The target is a periplasmic or secreted lipoprotein from Clostridia, possibly just one domain of it. The site is a patch of β-strands and an adjoining loop, met here by an 83-residue minibinder. Nothing was tested at the bench: all structures and effects on binding are computed.

Target sequence: MSPRLPRVTGKEVIAALKRAGFVVVRDKSGSHKFLSHPEDATRYATVAVHSGKNIPVGTLNEILRTARLTPEEFKKLL

Starting binder, the first template: MYEIEGFRLNVFKVPDPDNPNRTVYVAIVIDLKTGKVVFAKARYKSPEELARKLRYALEKELGVPPEIAEKVANLFLEVVRAQ

Predicted starting complex, target first:
């Protein structure tokens, strides 16, 4: 677990991504959502939403990488 | 990016996160009067199905006149097919 990243749920990650301008473009079967940025489609994210459960740190790192958000930027969006 | 009948059409191809060897067609439609996203979907198999979903959303969910919804959906298909 990285001490630089907060413990957050998928719902909180999606809310932060929406504040960064991302939109949900695909609701996959089950609890996964695909988000894309309307101004730069090379920025995307897939986020699993399981009620009340925190996203594993490694998964959160990958989400931020594809969305091109730093941990600092992400923390400001929470 | 294309604008028609008060809407902005943003259509992209991006890697499918479930199958990186494939792309998905991403459609994001913004109502220019409000600045709000009124349609956001991605499909990997059928741009035609995506166009039908867009037409349905405009006509039945947003109350857009049928002839306008058709014009927007047709432009969407032209844009997708040109990529």
């Amino acid at each position: 677990m990285s001490p630089r990243l907060p413990r957050v749920t998928g719902k909180e990650v999606i809310a932060a991504l929406k504040r960064a301008g991302f939109v949900v473009v695909r609701d996959k079967s089950g609890s996964h959502k695909f988000l894309s940025h309307p101004e730069d489609a090379t920025r995307y994210a897939t986020v699993a939403v399981h009620s009340g459960k925190n996203i594993p740190v490694g998964t959160l790192n990958e989400i931020l990488r594809t969305a091109r958000l730093t941990p600092e930027e992400f923390k400001k969006l929470l | 990016m294309y604008e028609i009948e008060g809407f902005r059409l943003n259509v992209f191809k991006v890697p499918d996160p479930d199958n990186p060897n494939r792309t998905v067609y991403v459609a994001i439609v913004i109502d220019l009067k409000t600045g709000k996203v009124v349609f956001a979907k991605a499909r990997y198999k059928s741009p035609e199905e995506l166009a039908r979903k867009l037409r349905y959303a405009l006509e039945k969910e947003l109350g857009v006149p049928p002839e306008i919804a058709e014009k927007v959906a047709n432009l969407f298909l032209e844009v997708v097919r040109a990529q």

The first variant is p.Phe12Ala/p.Ile30Thr. Binder Phe12, on strand 2, rests against target Pro38 and Ala41, while Ile30, on strand 3, has no lasting contact. It seems from the prediction that this variant binds much more strongly, and it becomes the template. Ala12 meets target Ala41 and Thr42, Thr30 grazes Pro38, and the binder's salt bridges to Arg26 disappear. Removing the ring may let the strand settle closer, though neither swap is tried alone.

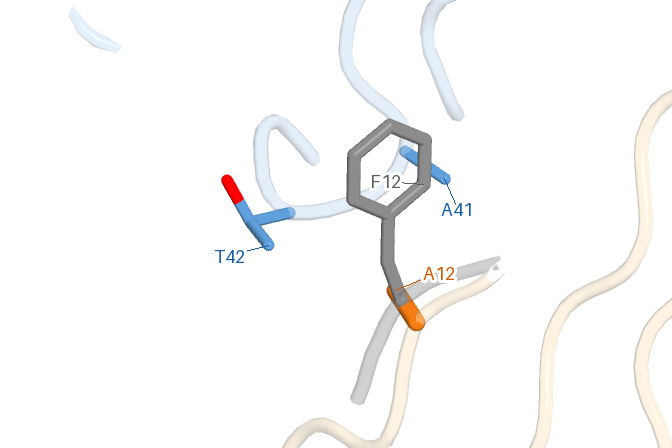
p.Phe12Ala near target Ala41 and Thr42, with the old binder overlaid on the new pose, the old side chain gray, the new one orange and target residues blue. Dashes in these pictures mark polar contacts in a single prediction; only those that persist from model to model count as bonds in the text.

In p.Ile28Leu, the original strand 3 residue lies across target Val25, Ser36, His37 and Pro38. Versus the template, it is predicted to bind worse. Leucine keeps those neighbors and adds Ala41, so perhaps what matters is isoleucine's β-branched shape, which suits a strand.

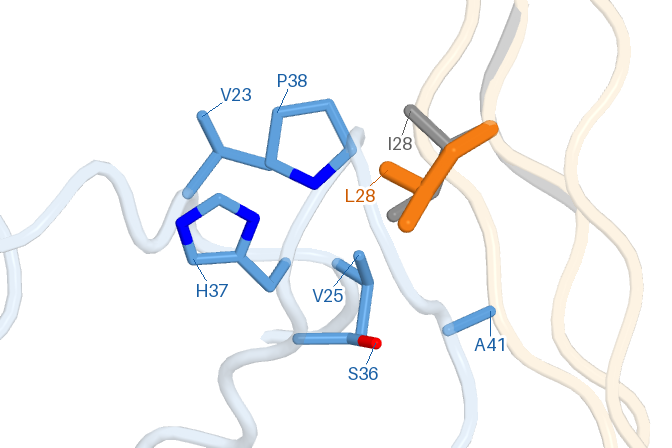
p.Ile28Leu among target Val25, Ser36, His37, Pro38 and Ala41.

With p.Lys41Ile/p.Tyr44Ser, the binder gives up a strand 4 lysine that brushes target Val25 and a loop tyrosine lying against Arg26. Relative to the template, the pair weakens the modelled interaction. Ile41 still only brushes Val25, and Ser44 has no regular partner. Losing the ring may outweigh the returning salt bridges to target Arg26, but the swaps cannot be separated.

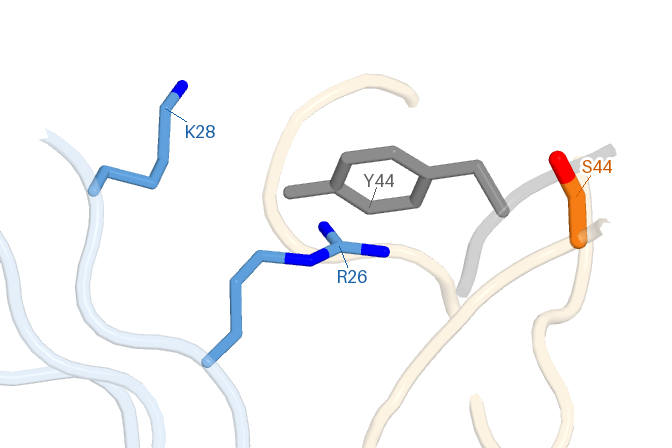
p.Tyr44Ser near target Arg26 and Lys28.

Next, p.Ala40Tyr replaces a strand 4 alanine in light contact with target Val23, Val24 and Val25. This variant is predicted to bind far less strongly than the template. No reliable pose emerges; plausibly a ring cannot fit so near the target strand.

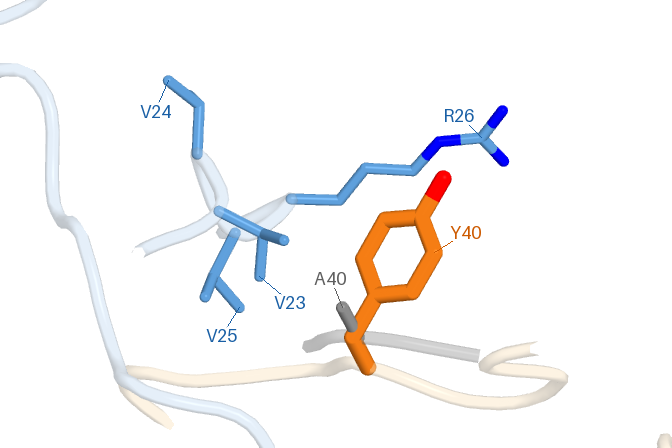
p.Ala40Tyr beside target Val23, Val24, Val25 and Arg26.

The swap p.Val26Ile adds one carbon to a strand 3 residue touching target Ala41. Versus the template, it binds better in the model and is carried forward. Ile26 now contacts target Phe34 and Ser36, suggesting that the longer branch covers the sheet more fully.

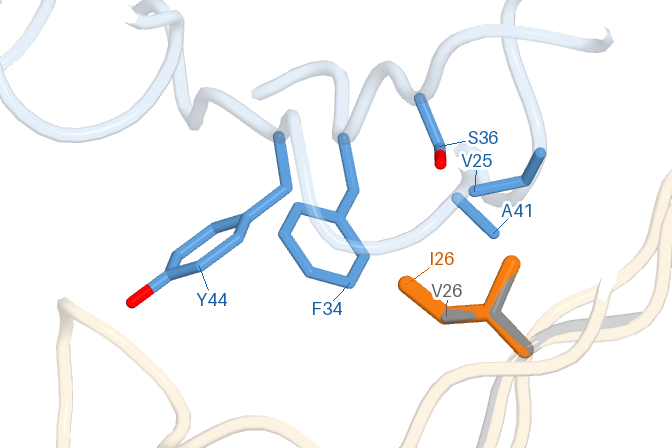
p.Val26Ile near target Phe34, Ser36 and Ala41.

In p.Asp16Glu/p.Ala42Ile, the binder's loop aspartate starts out paired with target Lys28, while Ala42, on strand 4, sits against Val25 and hydrogen-bonds to it backbone to backbone. Relative to the template, the predicted interaction is much weaker. Glu16 finds no stable partner. Ile42 touches target Val25, Arg26 and Phe34 but loses the backbone bond, so its bulk may be prying the strands apart.

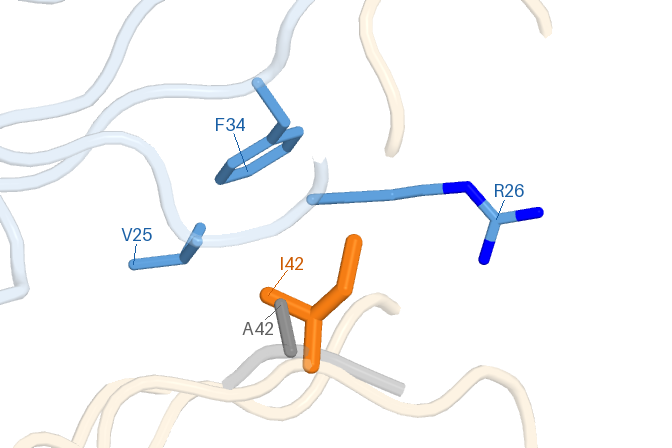
p.Ala42Ile against target Val25, Arg26 and Phe34.

Both swaps in p.Asn10Ser/p.Val14Met fall on strand 2. Binder Asn10 hydrogen-bonds to the backbone of target Pro38 and leans on Pro38 and Glu39; Val14 touches target Tyr44. It seems, in the model, that this variant binds more strongly, and it takes over as template. Ser10 keeps the hydrogen bond with less bulk, Met14 stays on target Tyr44, and binder Asp16 and Asp18 both pair with target Arg26. Either swap could be responsible.

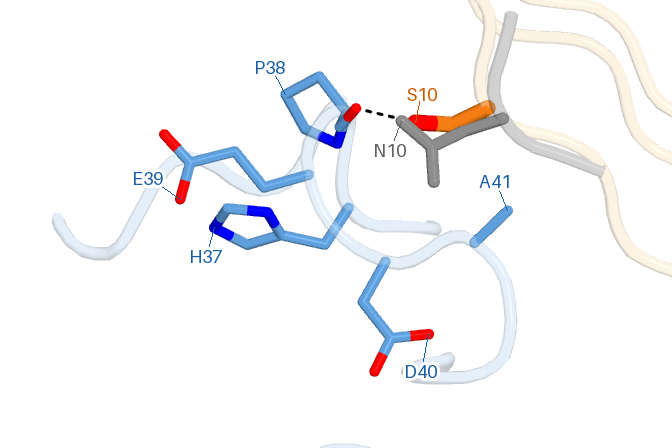
p.Asn10Ser beside the target loop from His37 to Ala41.

With p.Ile28Phe, the swap falls on an isoleucine now spanning target Val23, Val25, Ser36, His37 and Pro38. Versus the template, predicted binding is far worse. The ring keeps all these and adds Ala41, but both salt bridges to target Arg26 go. An ill-fitting side chain here probably shifts the wider interface.

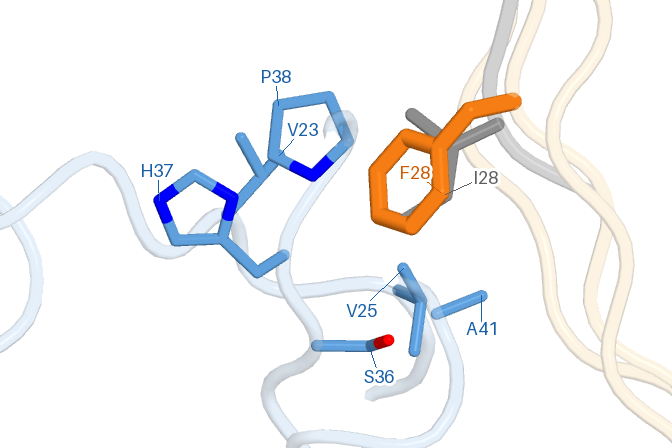
p.Ile28Phe among target Val23, Val25, Ser36, His37, Pro38 and Ala41.

The variant p.Val24Asp puts a charge on strand 3, where the binder's valine rests on target Phe34. Relative to the template, it weakens the computed interaction. Asp24 pairs with target Arg26 while binder Asp18 stops doing so, apparently trading one salt bridge for another at the cost of a hydrophobic contact.

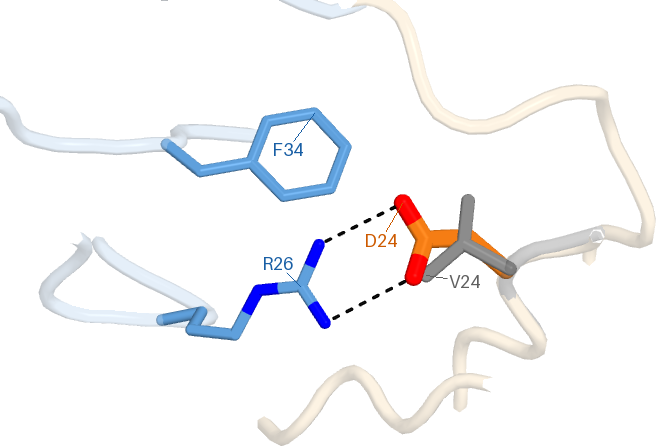
p.Val24Asp near target Arg26 and Phe34.

In p.Val11Arg/p.Ile26Val, the outgoing residues are a strand 2 valine that skims target Ala41 and the isoleucine on Phe34 and Ser36. This variant is expected to bind much less strongly than the template. Arg11 hydrogen-bonds to target Ser36 and the His37 backbone, but Val26 reaches only Val25, and the bridges to Arg26 are lost. Undoing the earlier swap likely contributes, though arginine's share is unknown.

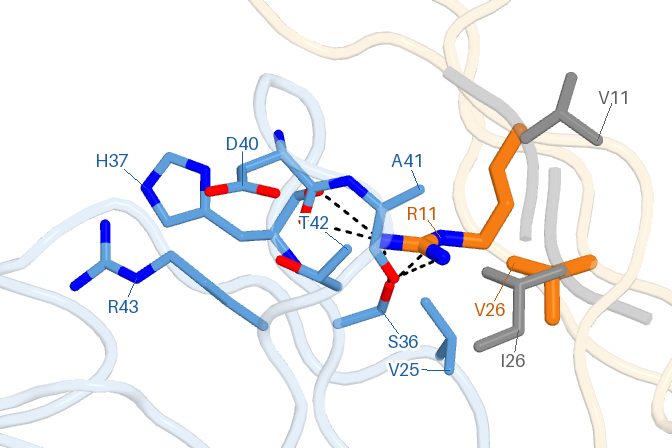
p.Val11Arg/p.Ile26Val near target Val25, Ser36, His37 and Ala41.

Then comes p.Asp16Pro/p.Lys41Pro, replacing the binder's aspartate paired with target Arg26 and its lysine at the fringe of Val25. Versus the template, it binds far worse in the prediction. Pro16 makes no sustained contact, Pro41 stays peripheral, and binder Asp18 also releases target Arg26. Proline lacks a backbone NH and may distort strand 4, compounding the lost charge.

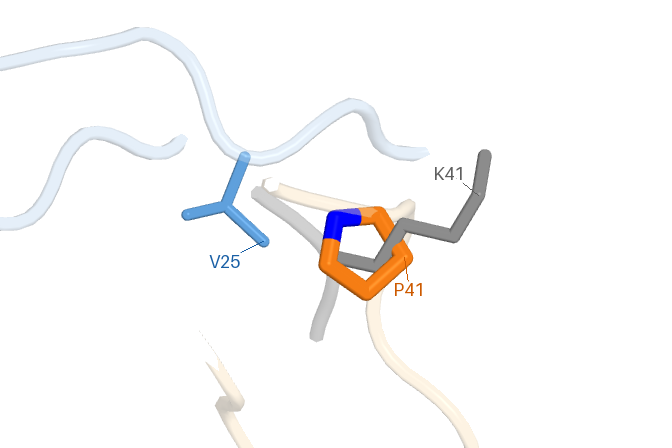
p.Lys41Pro beside target Val25.

The pair p.Asp18His/p.Ile26Tyr changes the other loop aspartate bridging to target Arg26, along with the isoleucine on Phe34 and Ser36. Relative to the template, the modelled interaction is far weaker. The pose is too uncertain to read; the missing charge, a crowding tyrosine or both could be the cause.

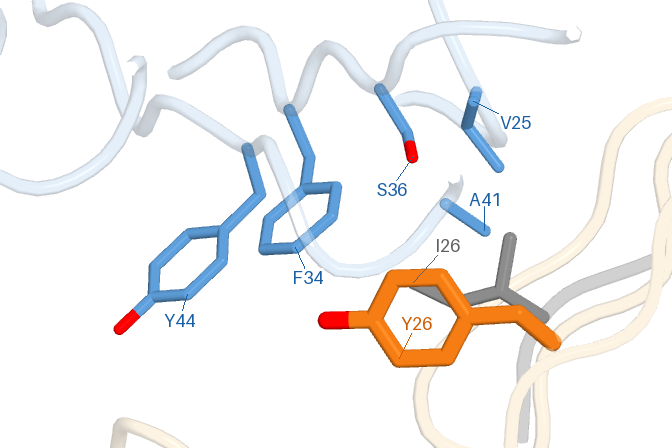
p.Ile26Tyr near target Val25, Phe34 and Ser36.

In p.Ser10Tyr, the starting serine hydrogen-bonds to the backbone of target Pro38. It seems from the model that this variant binds much less strongly than the template. Tyr10 lies against target Pro38 and Ala41 without that bond, and binder Ala12 loses its hold on Ala41 and Thr42, as though the ring props the strand away from the loop.

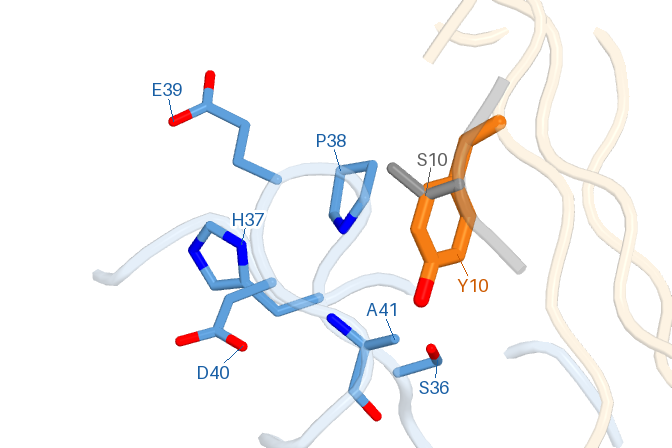
p.Ser10Tyr beside target Pro38 and Ala41.

With p.Asp16Val/p.Ala40Leu, the binder loses an acid paired with target Arg26 and an alanine just reaching Val23, Val24 and Val25. Versus the template, computed binding is far worse. There is no trustworthy pose. Crowding at position 40 would agree with the tyrosine result, although the lost acid may matter too.

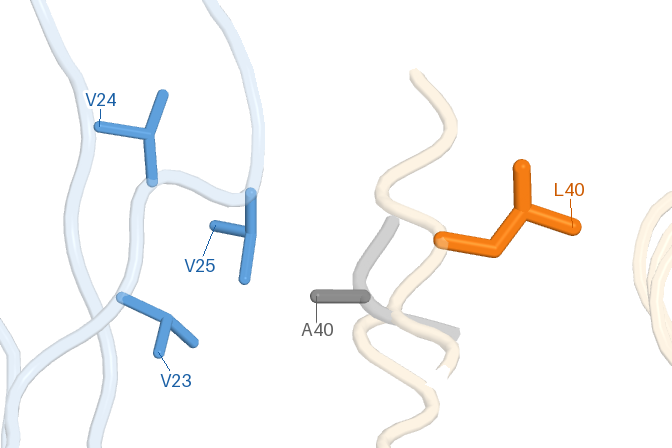
p.Ala40Leu, overlaid on the template's pose, beside target Val23, Val24 and Val25.

The swap p.Ala42Arg alters the alanine that touches target Val25 and Phe34 and pairs with the Val25 backbone. Relative to the template, it makes the predicted interaction much weaker. Arg42 gains a salt bridge to target Asp27, but the backbone pairing moves to Arg26, which loses its bridges to both binder aspartates. The long side chain appears to force the strands out of register.

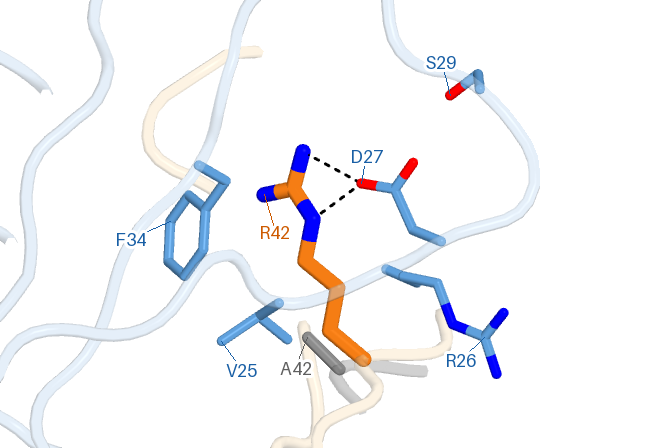
p.Ala42Arg near target Val25, Arg26, Asp27 and Phe34.

In p.Arg8Glu/p.Ile26Asp, acids replace a strand 2 arginine at the edge of target Pro38 and Glu39 and the isoleucine on Phe34 and Ser36. This variant is predicted to bind far less strongly than the template. No dependable pose is found. Burying a carboxylate against target Phe34 is probably costly, and Glu8 might also repel target Glu39.

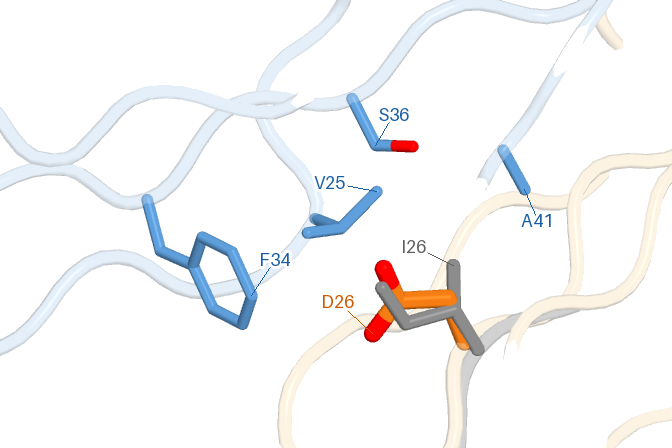
p.Ile26Asp, overlaid on the template's pose, near target Phe34 and Ser36.

The variant p.Val37Met lengthens a strand 4 residue resting on target Pro38. Versus the template, it is modelled to bind far worse. With the pose uncertain, contacts cannot explain this, though methionine may fit less snugly than a compact valine.

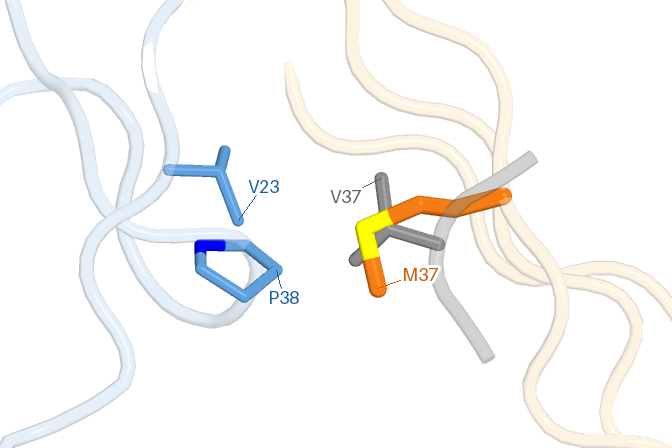
p.Val37Met, overlaid on the template's pose, near target Val23 and Pro38.

The best design is therefore p.Asn10Ser/p.Phe12Ala/p.Val14Met/p.Val26Ile/p.Ile30Thr, with a confidently modelled interface and much stronger predicted binding than the start.

Final binder: MYEIEGFRLSVAKMPDPDNPNRTVYIAIVTDLKTGKVVFAKARYKSPEELARKLRYALEKELGVPPEIAEKVANLFLEVVRAQ

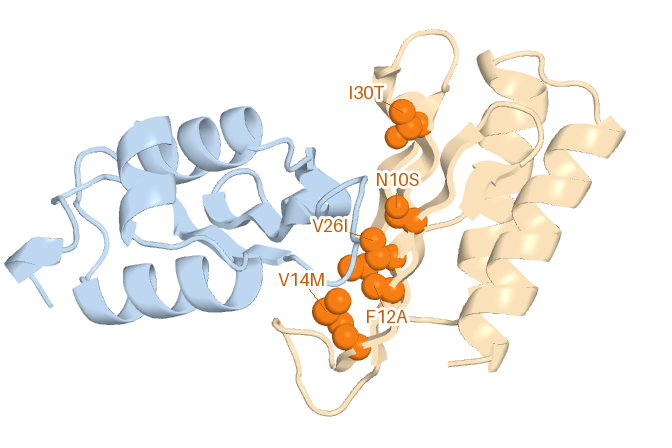
The final complex, target pale blue and binder pale orange, with side chains that differ from the start as orange spheres.

For this target, the predictions favor a binder with branched hydrophobic side chains on strands 3 and 4: Val24 and Ile26 over target Phe34, Ile28 between Val25 and Pro38, and Val37 on Pro38. They favor alanine at binder positions 40 and 42, preserving the backbone pairing with target Val25. Along the target loop, the preferred design has a small hydrogen-bond donor at binder position 10 and alanine at 12, with Met14 reaching target Tyr44, though these arrived in paired swaps. Binder Asp16 and Asp18 supply negative charge for target Arg26, but neither is changed alone, and those bridges do not guarantee a gain.

The predictions disfavor aromatic rings at binder positions 10, 28 and 40, bulk at 42, acids in the hydrophobic patch and, more tentatively, proline in strand 4. An added contact or salt bridge seems to be worth little if it disturbs the close fit of the strands.